# Shaping a minibinder against a Nocardia gamma-glutamylcyclotransferase family protein

The starting design is a 69-residue minibinder whose two helices lie against a gamma-glutamylcyclotransferase family protein from Nocardia. Every structure and outcome here comes from computation, not from laboratory measurement.

Target sequence: MERFETPDADTRAVAPIGNGTADPRRLGFVRGVDDVLFVYGTLQFPAVLIELLGHCPSLEPVEVSGWRVAALPGRLYPGLVSRPASVAGGVLLTGLADAEWKVLDAFEDAEYDLSPLVVPGHARVLTYVWTAEVSPEDWDADRFALDHLAEFTARCVRWRAGLSTF

Starting binder: RTRAQRMYLRALRLQRRLAREQRARRRRGEDPELVDRLSRIVQRSINAMDAGSLELREEEEREAARRAQ

Modelled complex:
Amino acid sequence: MERFETPDADTRAVAPIGNGTADPRRLGFVRGVDDVLFVYGTLQFPAVLIELLGHCPSLEPVEVSGWRVAALPGRLYPGLVSRPASVAGGVLLTGLADAEWKVLDAFEDAEYDLSPLVVPGHARVLTYVWTAEVSPEDWDADRFALDHLAEFTARCVRWRAGLSTF
Amino acid sequence: RTRAQRMYLRALRLQRRLAREQRARRRRGEDPELVDRLSRIVQRSINAMDAGSLELREEEEREAARRAQ
Repeated sequence: MERFETPDADTRAVAPIGNGTADPRRLGFVRGVDDVLFVYGTLQFPAVLIELLGHCPSLEPVEVSGWRVAALPGRLYPGLVSRPASVAGGVLLTGLADAEWKVLDAFEDAEYDLSPLVVPGHARVLTYVWTAEVSPEDWDADRFALDHLAEFTARCVRWRAGLSTF
Repeated sequence: RTRAQRMYLRALRLQRRLAREQRARRRRGEDPELVDRLSRIVQRSINAMDAGSLELREEEEREAARRAQ
């Protein structure tokens, strides 16, 4: 059963857009606490992680060559796409339990794929790769944090409360 | 004591732990740019938690005003 968003609402473009259900296909490779998640957008902020998970997982800052953190048309959150000359900055989240993987996957746009990522020094890294169109601009994490993070975090509270009712 | 206060304190403890890790990485000759980026991300999160607390307080004040009609 599909949910349809109301057209032309600013709040819908800002809101977390997962349908509240983890995708078993997307999570099929995940081995829980043994896998590491590279995040480069809204999930790199402790304010968001704490609202979604109730705590902040272990964070390790990294850069990953060959990837671009791109702005997305009509969305406040970014996408990761392959670009040989680019470097994507972000963090590694470690120690995620199975339930936490499900919450984060339920939070993520259906147009992401969960894919392996080569990060030196780490054996099993996964990341959400964007599969649709991107904007020409790179995504600006600092501008997002200044302009949108507080409101985005407040919406995560409501999203998470709605998820709990399942 | 409140949930918002507990989460804010967790973020401050995180900032302290990351500062220690940042210094350790610098002693090992590791990339200082990652340290700067992460410190900014954590600080922006702390600031956002402050703004979110103000929004909740303002909403409660509006509700109280409606109830007092």

On the binder's first helix, R3 forms a salt bridge with target E51, M7 rests on target I50, and L14 on target P46. The second helix runs from target P61, met by binder L34 and L38, past target Q44 and F45, met by binder I41, to target L149 and A150, met by binder A48.

Each variant is compared with the baseline, the best design up to that point. Swap positions refer to the binder.

## L to A at position 14

Binder L14 packs against target P46. In the computational screen, the swap is predicted to weaken binding greatly. No reliable pose emerges, plausibly because alanine is too short to cover the proline ring. Leucine stays.

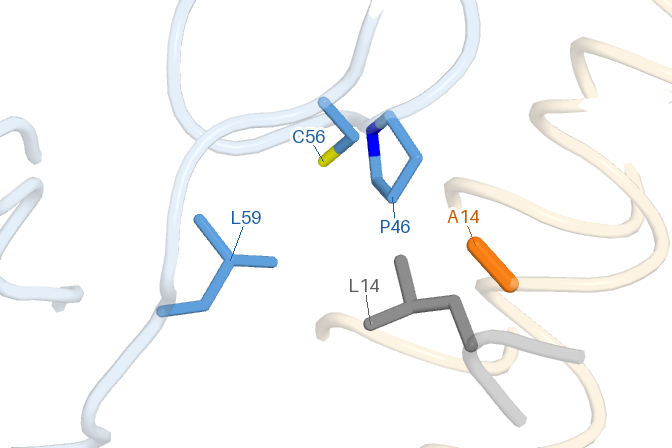
L to A at position 14, overlaid on the earlier pose near target P46, C56 and L59, with the old side chain gray, the new one orange and target residues blue. In every panel, a dashed line is a polar contact in that particular model; the text counts only contacts that most of the models share.

## E to V at position 30

Binder E30 sits in the loop between the helices, without a steady target contact. Compared with the baseline, the variant shows a large gain in predicted affinity and is carried forward.

V30 makes no steady contact either, but the first helix changes partners. Binder L14 reaches target I50, and binder R17 hydrogen-bonds to the backbone of target C56 and P57, while binder R3 and M7 lose their contacts. The loop may influence how the helices settle.

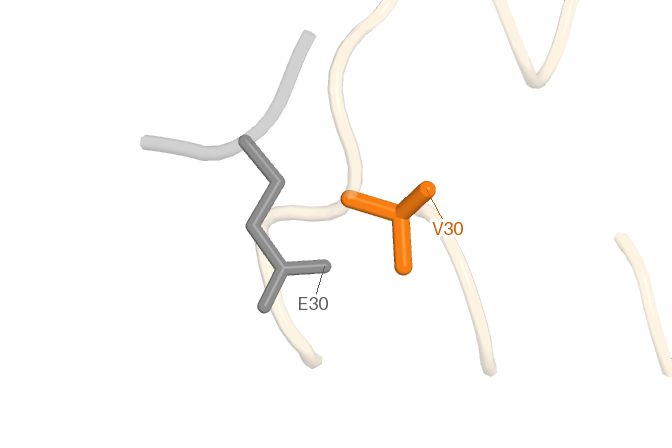
E to V at position 30, with no target residue near enough to draw.

## E to D at position 60

Binder E60, on the second helix, has no lasting target partner. After the swap, the target is expected to be bound about as well as before. D60 keeps the charge and also lacks a partner. The baseline stands.

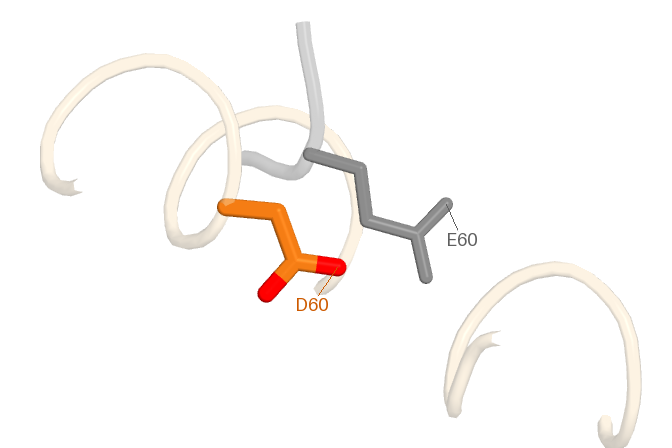
E to D at position 60, with no target residue in range.

## D to I at position 50

Binder D50, also on the second helix, makes no steady target contact. Against the baseline, modelled binding is far worse, and the swap is dropped. The variant has no dependable pose, which the contacts do not explain.

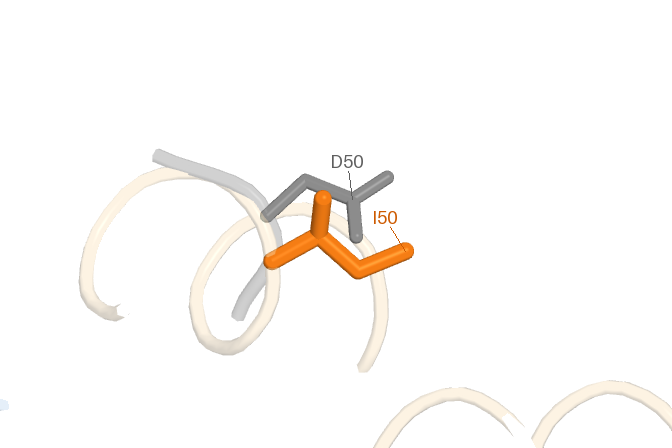
D to I at position 50, overlaid on the earlier pose, with no target residue nearby.

## R to K at position 3

Binder R3 has no steady target contact in this baseline. The swap is predicted to weaken binding sharply, leaving no trustworthy pose. The charge is preserved, and no lost contact accounts for the result. Arginine stays.

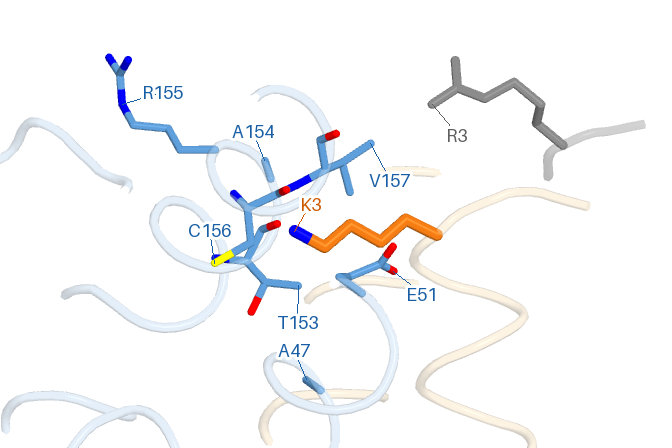
R to K at position 3, overlaid on the earlier pose near target E51, T153 and V157.

## Q to E at position 22, L to F at position 38, E to D at position 60

Binder L38 packs against target L59 and P61, while binder Q22 and E60 have no steady partners. Together the swaps are predicted to strengthen binding, and all three enter the baseline.

F38 keeps leucine's contacts and adds target V91, while E22 and D60 remain unengaged. Binder R37 gains a hydrogen bond to target Q44 and loses one to the target's V62 backbone. The larger ring may fill the hydrophobic patch better, although no variant isolates it.

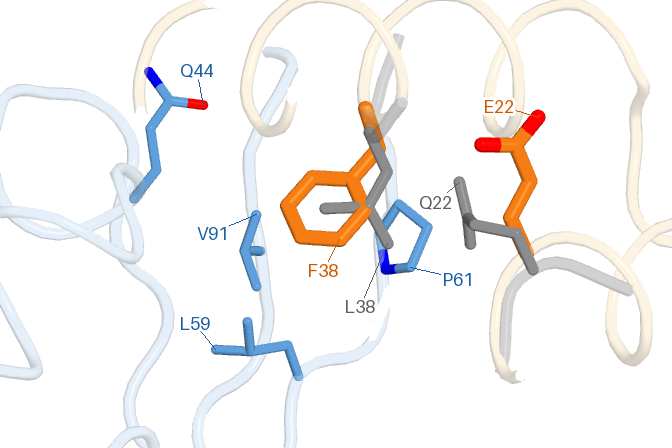
L to F at position 38 and Q to E at position 22, with target Q44, L59, P61 and V91.

## E to I at position 55

Binder E55, on the second helix, lacks a steady target contact. The variant shows higher predicted affinity than the baseline and replaces it.

I55 packs against target A150, and binder M7 now meets target E51 and T153. A branched hydrocarbon probably suits the alanine's methyl group better than a carboxylate does.

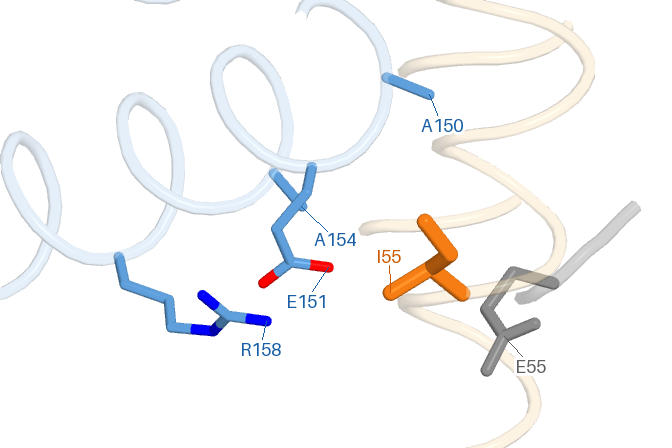
E to I at position 55, with target A150, E151, A154 and R158.

## R to G at position 3, R to E at position 37, L to I at position 56

Binder R3 now touches target V157, close to the like charge of target R158. Binder R37 hydrogen-bonds to target Q44 and the G89 backbone, and binder L56 rests on target A154 and V157. After these swaps, the target is expected to be bound less well, so none is kept.

I56 retains leucine's partners, but G3 and E37 have none. Losing the arginines' contacts is a plausible cause, though the effects cannot be separated.

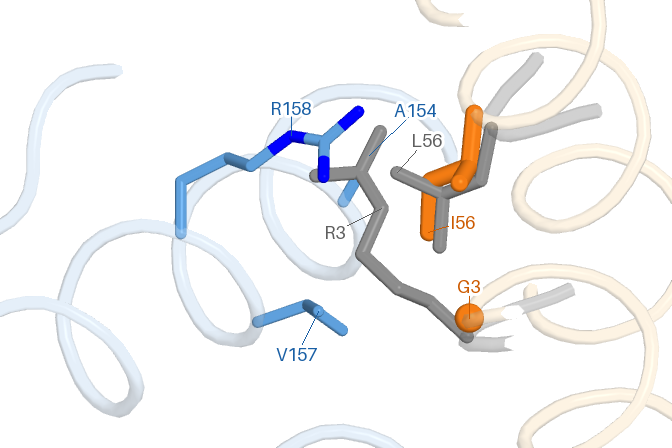
L to I at position 56 and R to G at position 3, with target A154, V157 and R158.

## R to D at position 3, L to W at position 34, I to H at position 41

Binder R3 lies by target V157 and R158, binder L34 on target V62 and E63, and binder I41 on target Q44 and F45. Against the baseline, computed binding is worse, and the set is discarded.

D3 forms a salt bridge with target R158, and H41 hydrogen-bonds to the target's Q44 backbone. However, W34 shifts to target P61, and binder L14 loses target P46 and C56. The new polar bonds may not repay the disturbed packing.

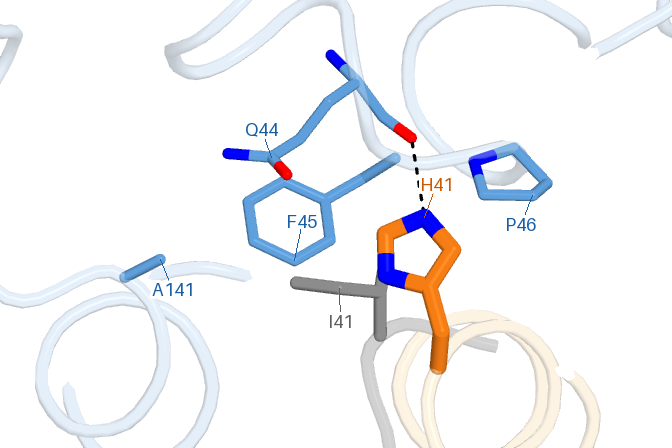
I to H at position 41, with target Q44, F45, P46 and A141.

## M to Q at position 7, R to Y at position 10, R to E at position 25

Binder M7 touches target E51 and T153. Binder R10 lies on target I50 and forms a salt bridge with target E51, while binder R25 hydrogen-bonds to the target's L59 backbone. The combination is predicted to weaken binding greatly and is not kept.

Q7 only grazes target E51, Y10 loses the salt bridge, and E25 loses the hydrogen bond. Any of these could loosen the first helix.

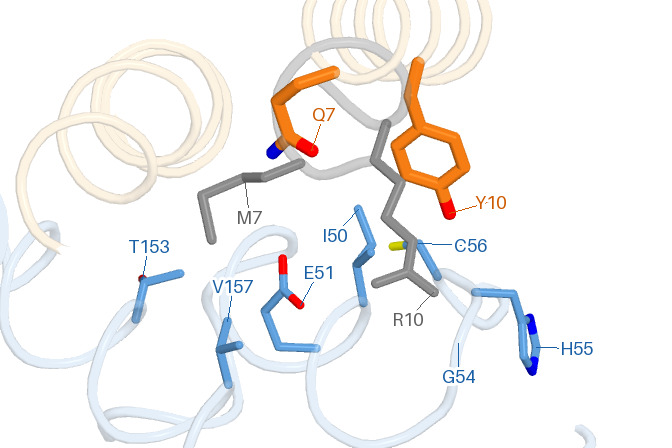
R to Y at position 10 and M to Q at position 7, with target I50, E51 and T153.

## L to R at position 18, G to S at position 52, L to I at position 56

Binder L18 packs against target P46, binder G52 just brushes target A150, and binder L56 covers target A154 and V157. The screen predicts much weaker binding, and the baseline stands.

The pose shifts. R18 has no steady contact, S52 presses on target A150, T153 and A154, and I56 keeps leucine's partners. Uncovering the proline or crowding the target helix could each be responsible.

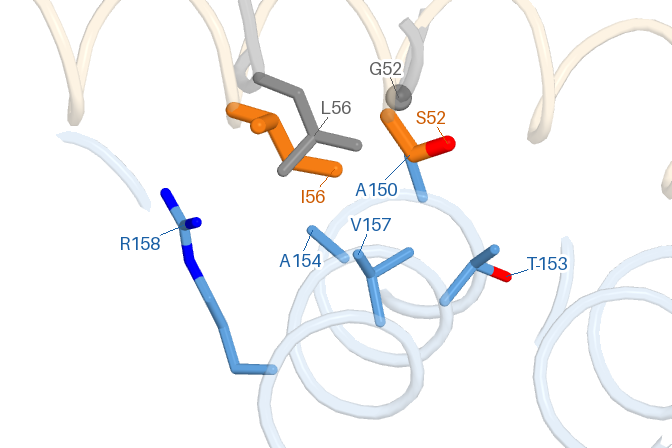
L to I at position 56 and G to S at position 52, with target A150, T153, A154 and V157.

## D to R at position 50

Binder D50 has no steady target partner. Compared with the baseline, the variant shows a large loss of predicted affinity and is dropped.

R50 finds no partner either, yet the binder sits differently. Since isoleucine also fares badly here, aspartate may support the binder's own structure.

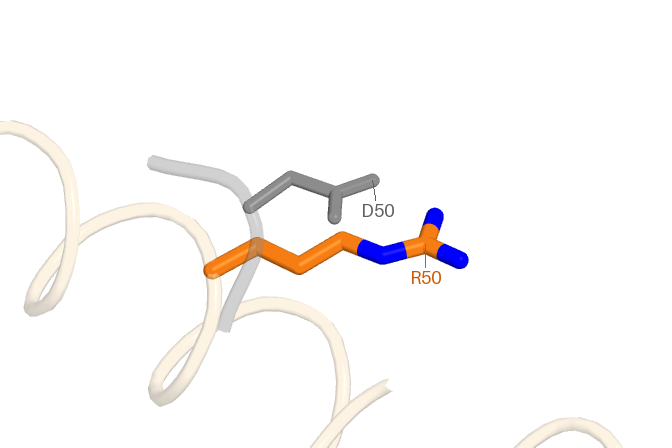
D to R at position 50, with the old binder overlaid on the new pose and no target residue nearby.

## R to M at position 40

Binder R40, on the second helix, has no steady target contact. After the swap, the target is expected to be bound about equally well. M40 touches target D142, but a nonpolar chain probably gains little against a carboxylate. The baseline stands.

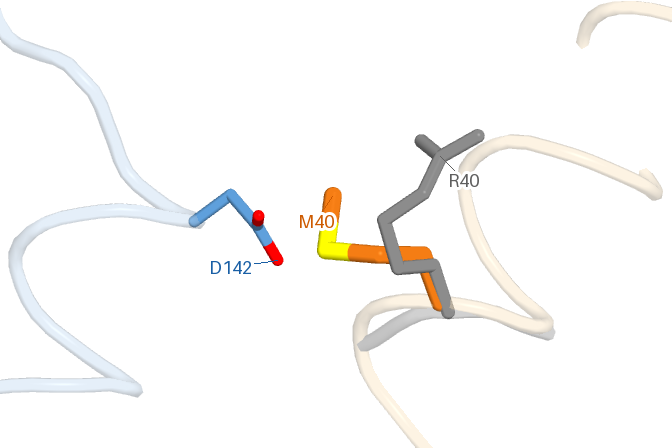
R to M at position 40, with target D142.

## E to Q at position 59

Binder E59 forms a salt bridge with target R158. Modelled binding is roughly equivalent to the baseline's, so glutamate stays. Q59 scarcely reaches the arginine, suggesting that this bridge at the edge of the site contributes little.

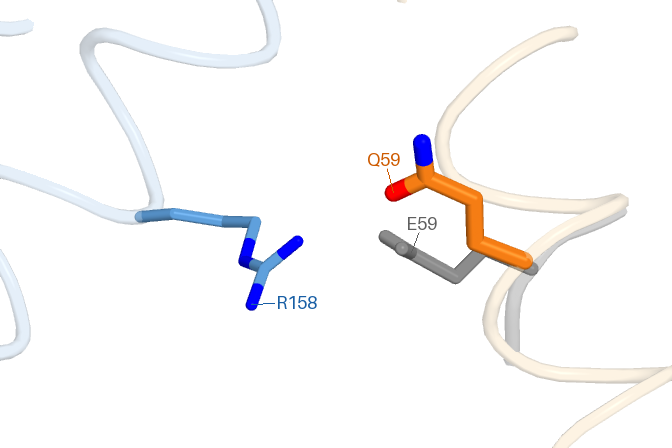
E to Q at position 59, with target R158.

## I to Y at position 55

Binder I55 packs against target A150. The swap is predicted to weaken binding and is not kept. Y55 touches both target A150 and E151, but its broad, polar-tipped ring may fit less well than a compact aliphatic chain.

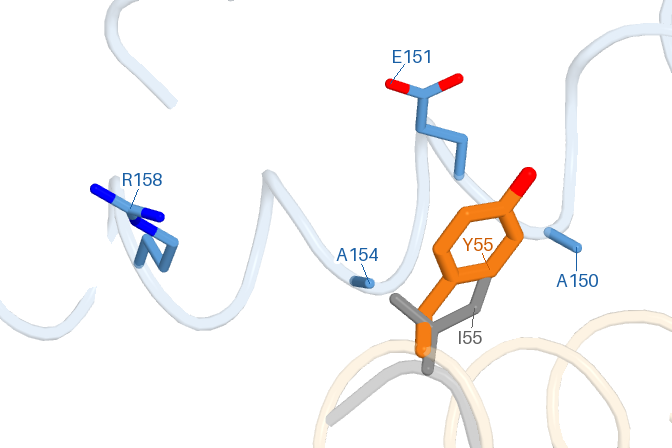
I to Y at position 55, with target A150, E151, A154 and R158.

## R to Y at position 17, L to F at position 34, R to A at position 44

Binder R17 hydrogen-bonds to the backbone of target C56 and P57, and binder L34 rests on target V62 and E63. Binder R44 forms a salt bridge with target D142 and lies along target A145 and L146. The screen predicts little change in binding, and the baseline stands.

Y17 loses the hydrogen bonds, and A44 trades arginine's partners for target F45. Meanwhile F34 adds target P61, and binder R37 pairs with target E63. Gains and losses may cancel.

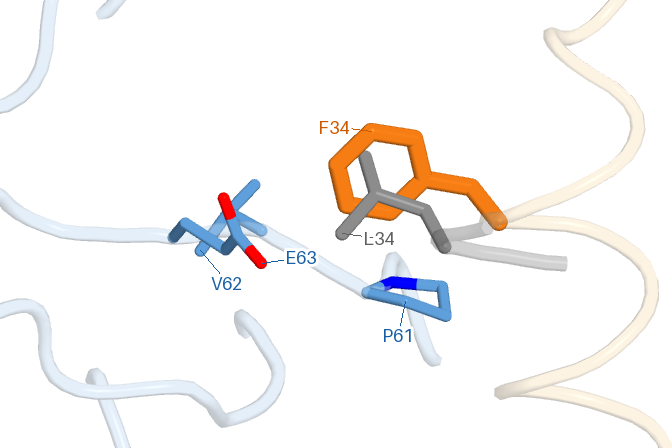
L to F at position 34, with target P61, V62 and E63.

## G to Y at position 52

Binder G52 makes only glancing contact with target A150. The variant shows far lower predicted affinity than the baseline, with no reliable pose, and is dropped. Glycine probably lets the binder and target helices approach closely, leaving no room for a ring.

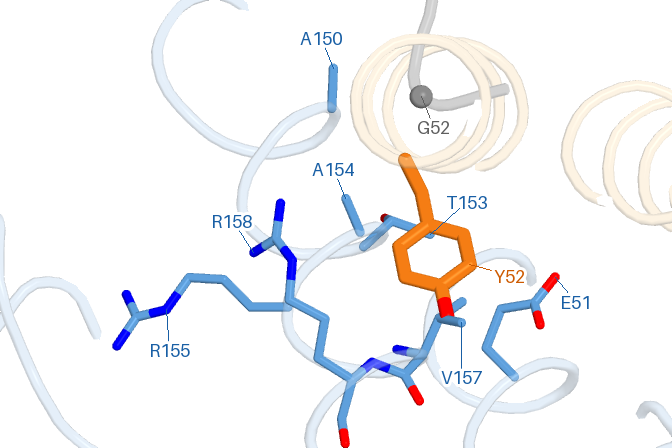
G to Y at position 52, overlaid on the earlier pose near target A150, T153 and A154.

## I to T at position 55

Binder I55 rests on target A150. After the swap, the target is expected to be bound less well, so isoleucine stays.

T55 has no steady contact, and binder M7 loses target E51 and T153. Threonine is branched like isoleucine, but is probably too short and polar to replace it.

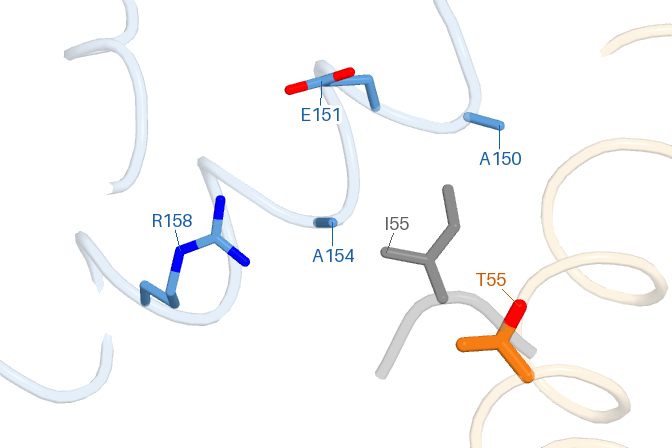
I to T at position 55, with target A150, E151, A154 and R158.

## R to A at position 44

Binder R44 pairs with target D142 and packs along target A145 and L146. Computed binding is about the same as the baseline's, and the swap is not adopted.

A44 only skims target F45, A145 and L149. Binder R40 takes over the salt bridge with target D142, which may cushion the loss.

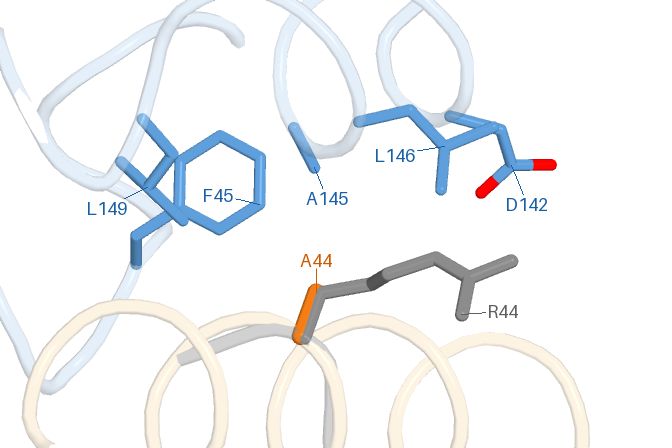
R to A at position 44, with target F45, D142, A145, L146 and L149.

## The final design

The best design carries Q to E at position 22, E to V at 30, L to F at 38, E to I at 55 and E to D at 60. It is predicted to bind far better than the start, with a confidently modelled interface.

Final binder: RTRAQRMYLRALRLQRRLAREERARRRRGVDPELVDRFSRIVQRSINAMDAGSLILREEDEREAARRAQ

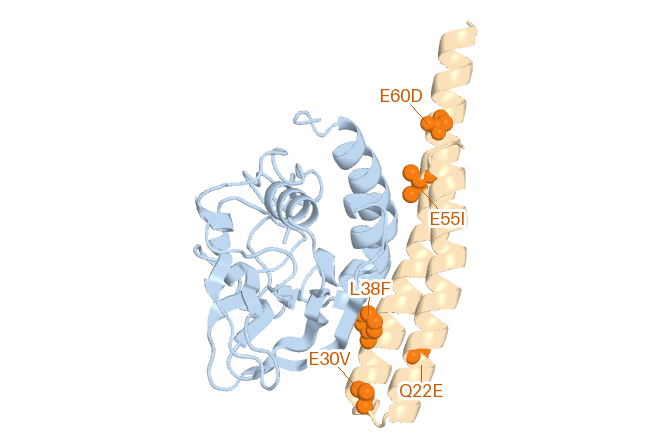
The final complex, with the target pale blue, the binder pale orange and side chains that differ from the start as orange spheres.

## What this target wants

The predictions favor hydrophobic packing along both binder helices. The clearest cases are leucine at position 14, over target P46, and isoleucine at 55, on target A150, where glutamate, threonine and tyrosine all fare worse. Binder L18 on target P46, F38 on target L59, P61 and V91, and I41 on target Q44 and F45 also appear to help, though they are tested only in combinations.

Polar support comes from binder R10, paired with target E51, and binder R25 and R37, which hydrogen-bond to the target backbone. This evidence is likewise shared among swaps. The salt bridges from binder R44 and E59 each appear dispensable.

The predictions argue against bulk at binder position 52, where glycine is favored, and against replacing binder D50 or R3. They also favor valine over glutamate at loop position 30, so a residue can matter without steadily touching the target.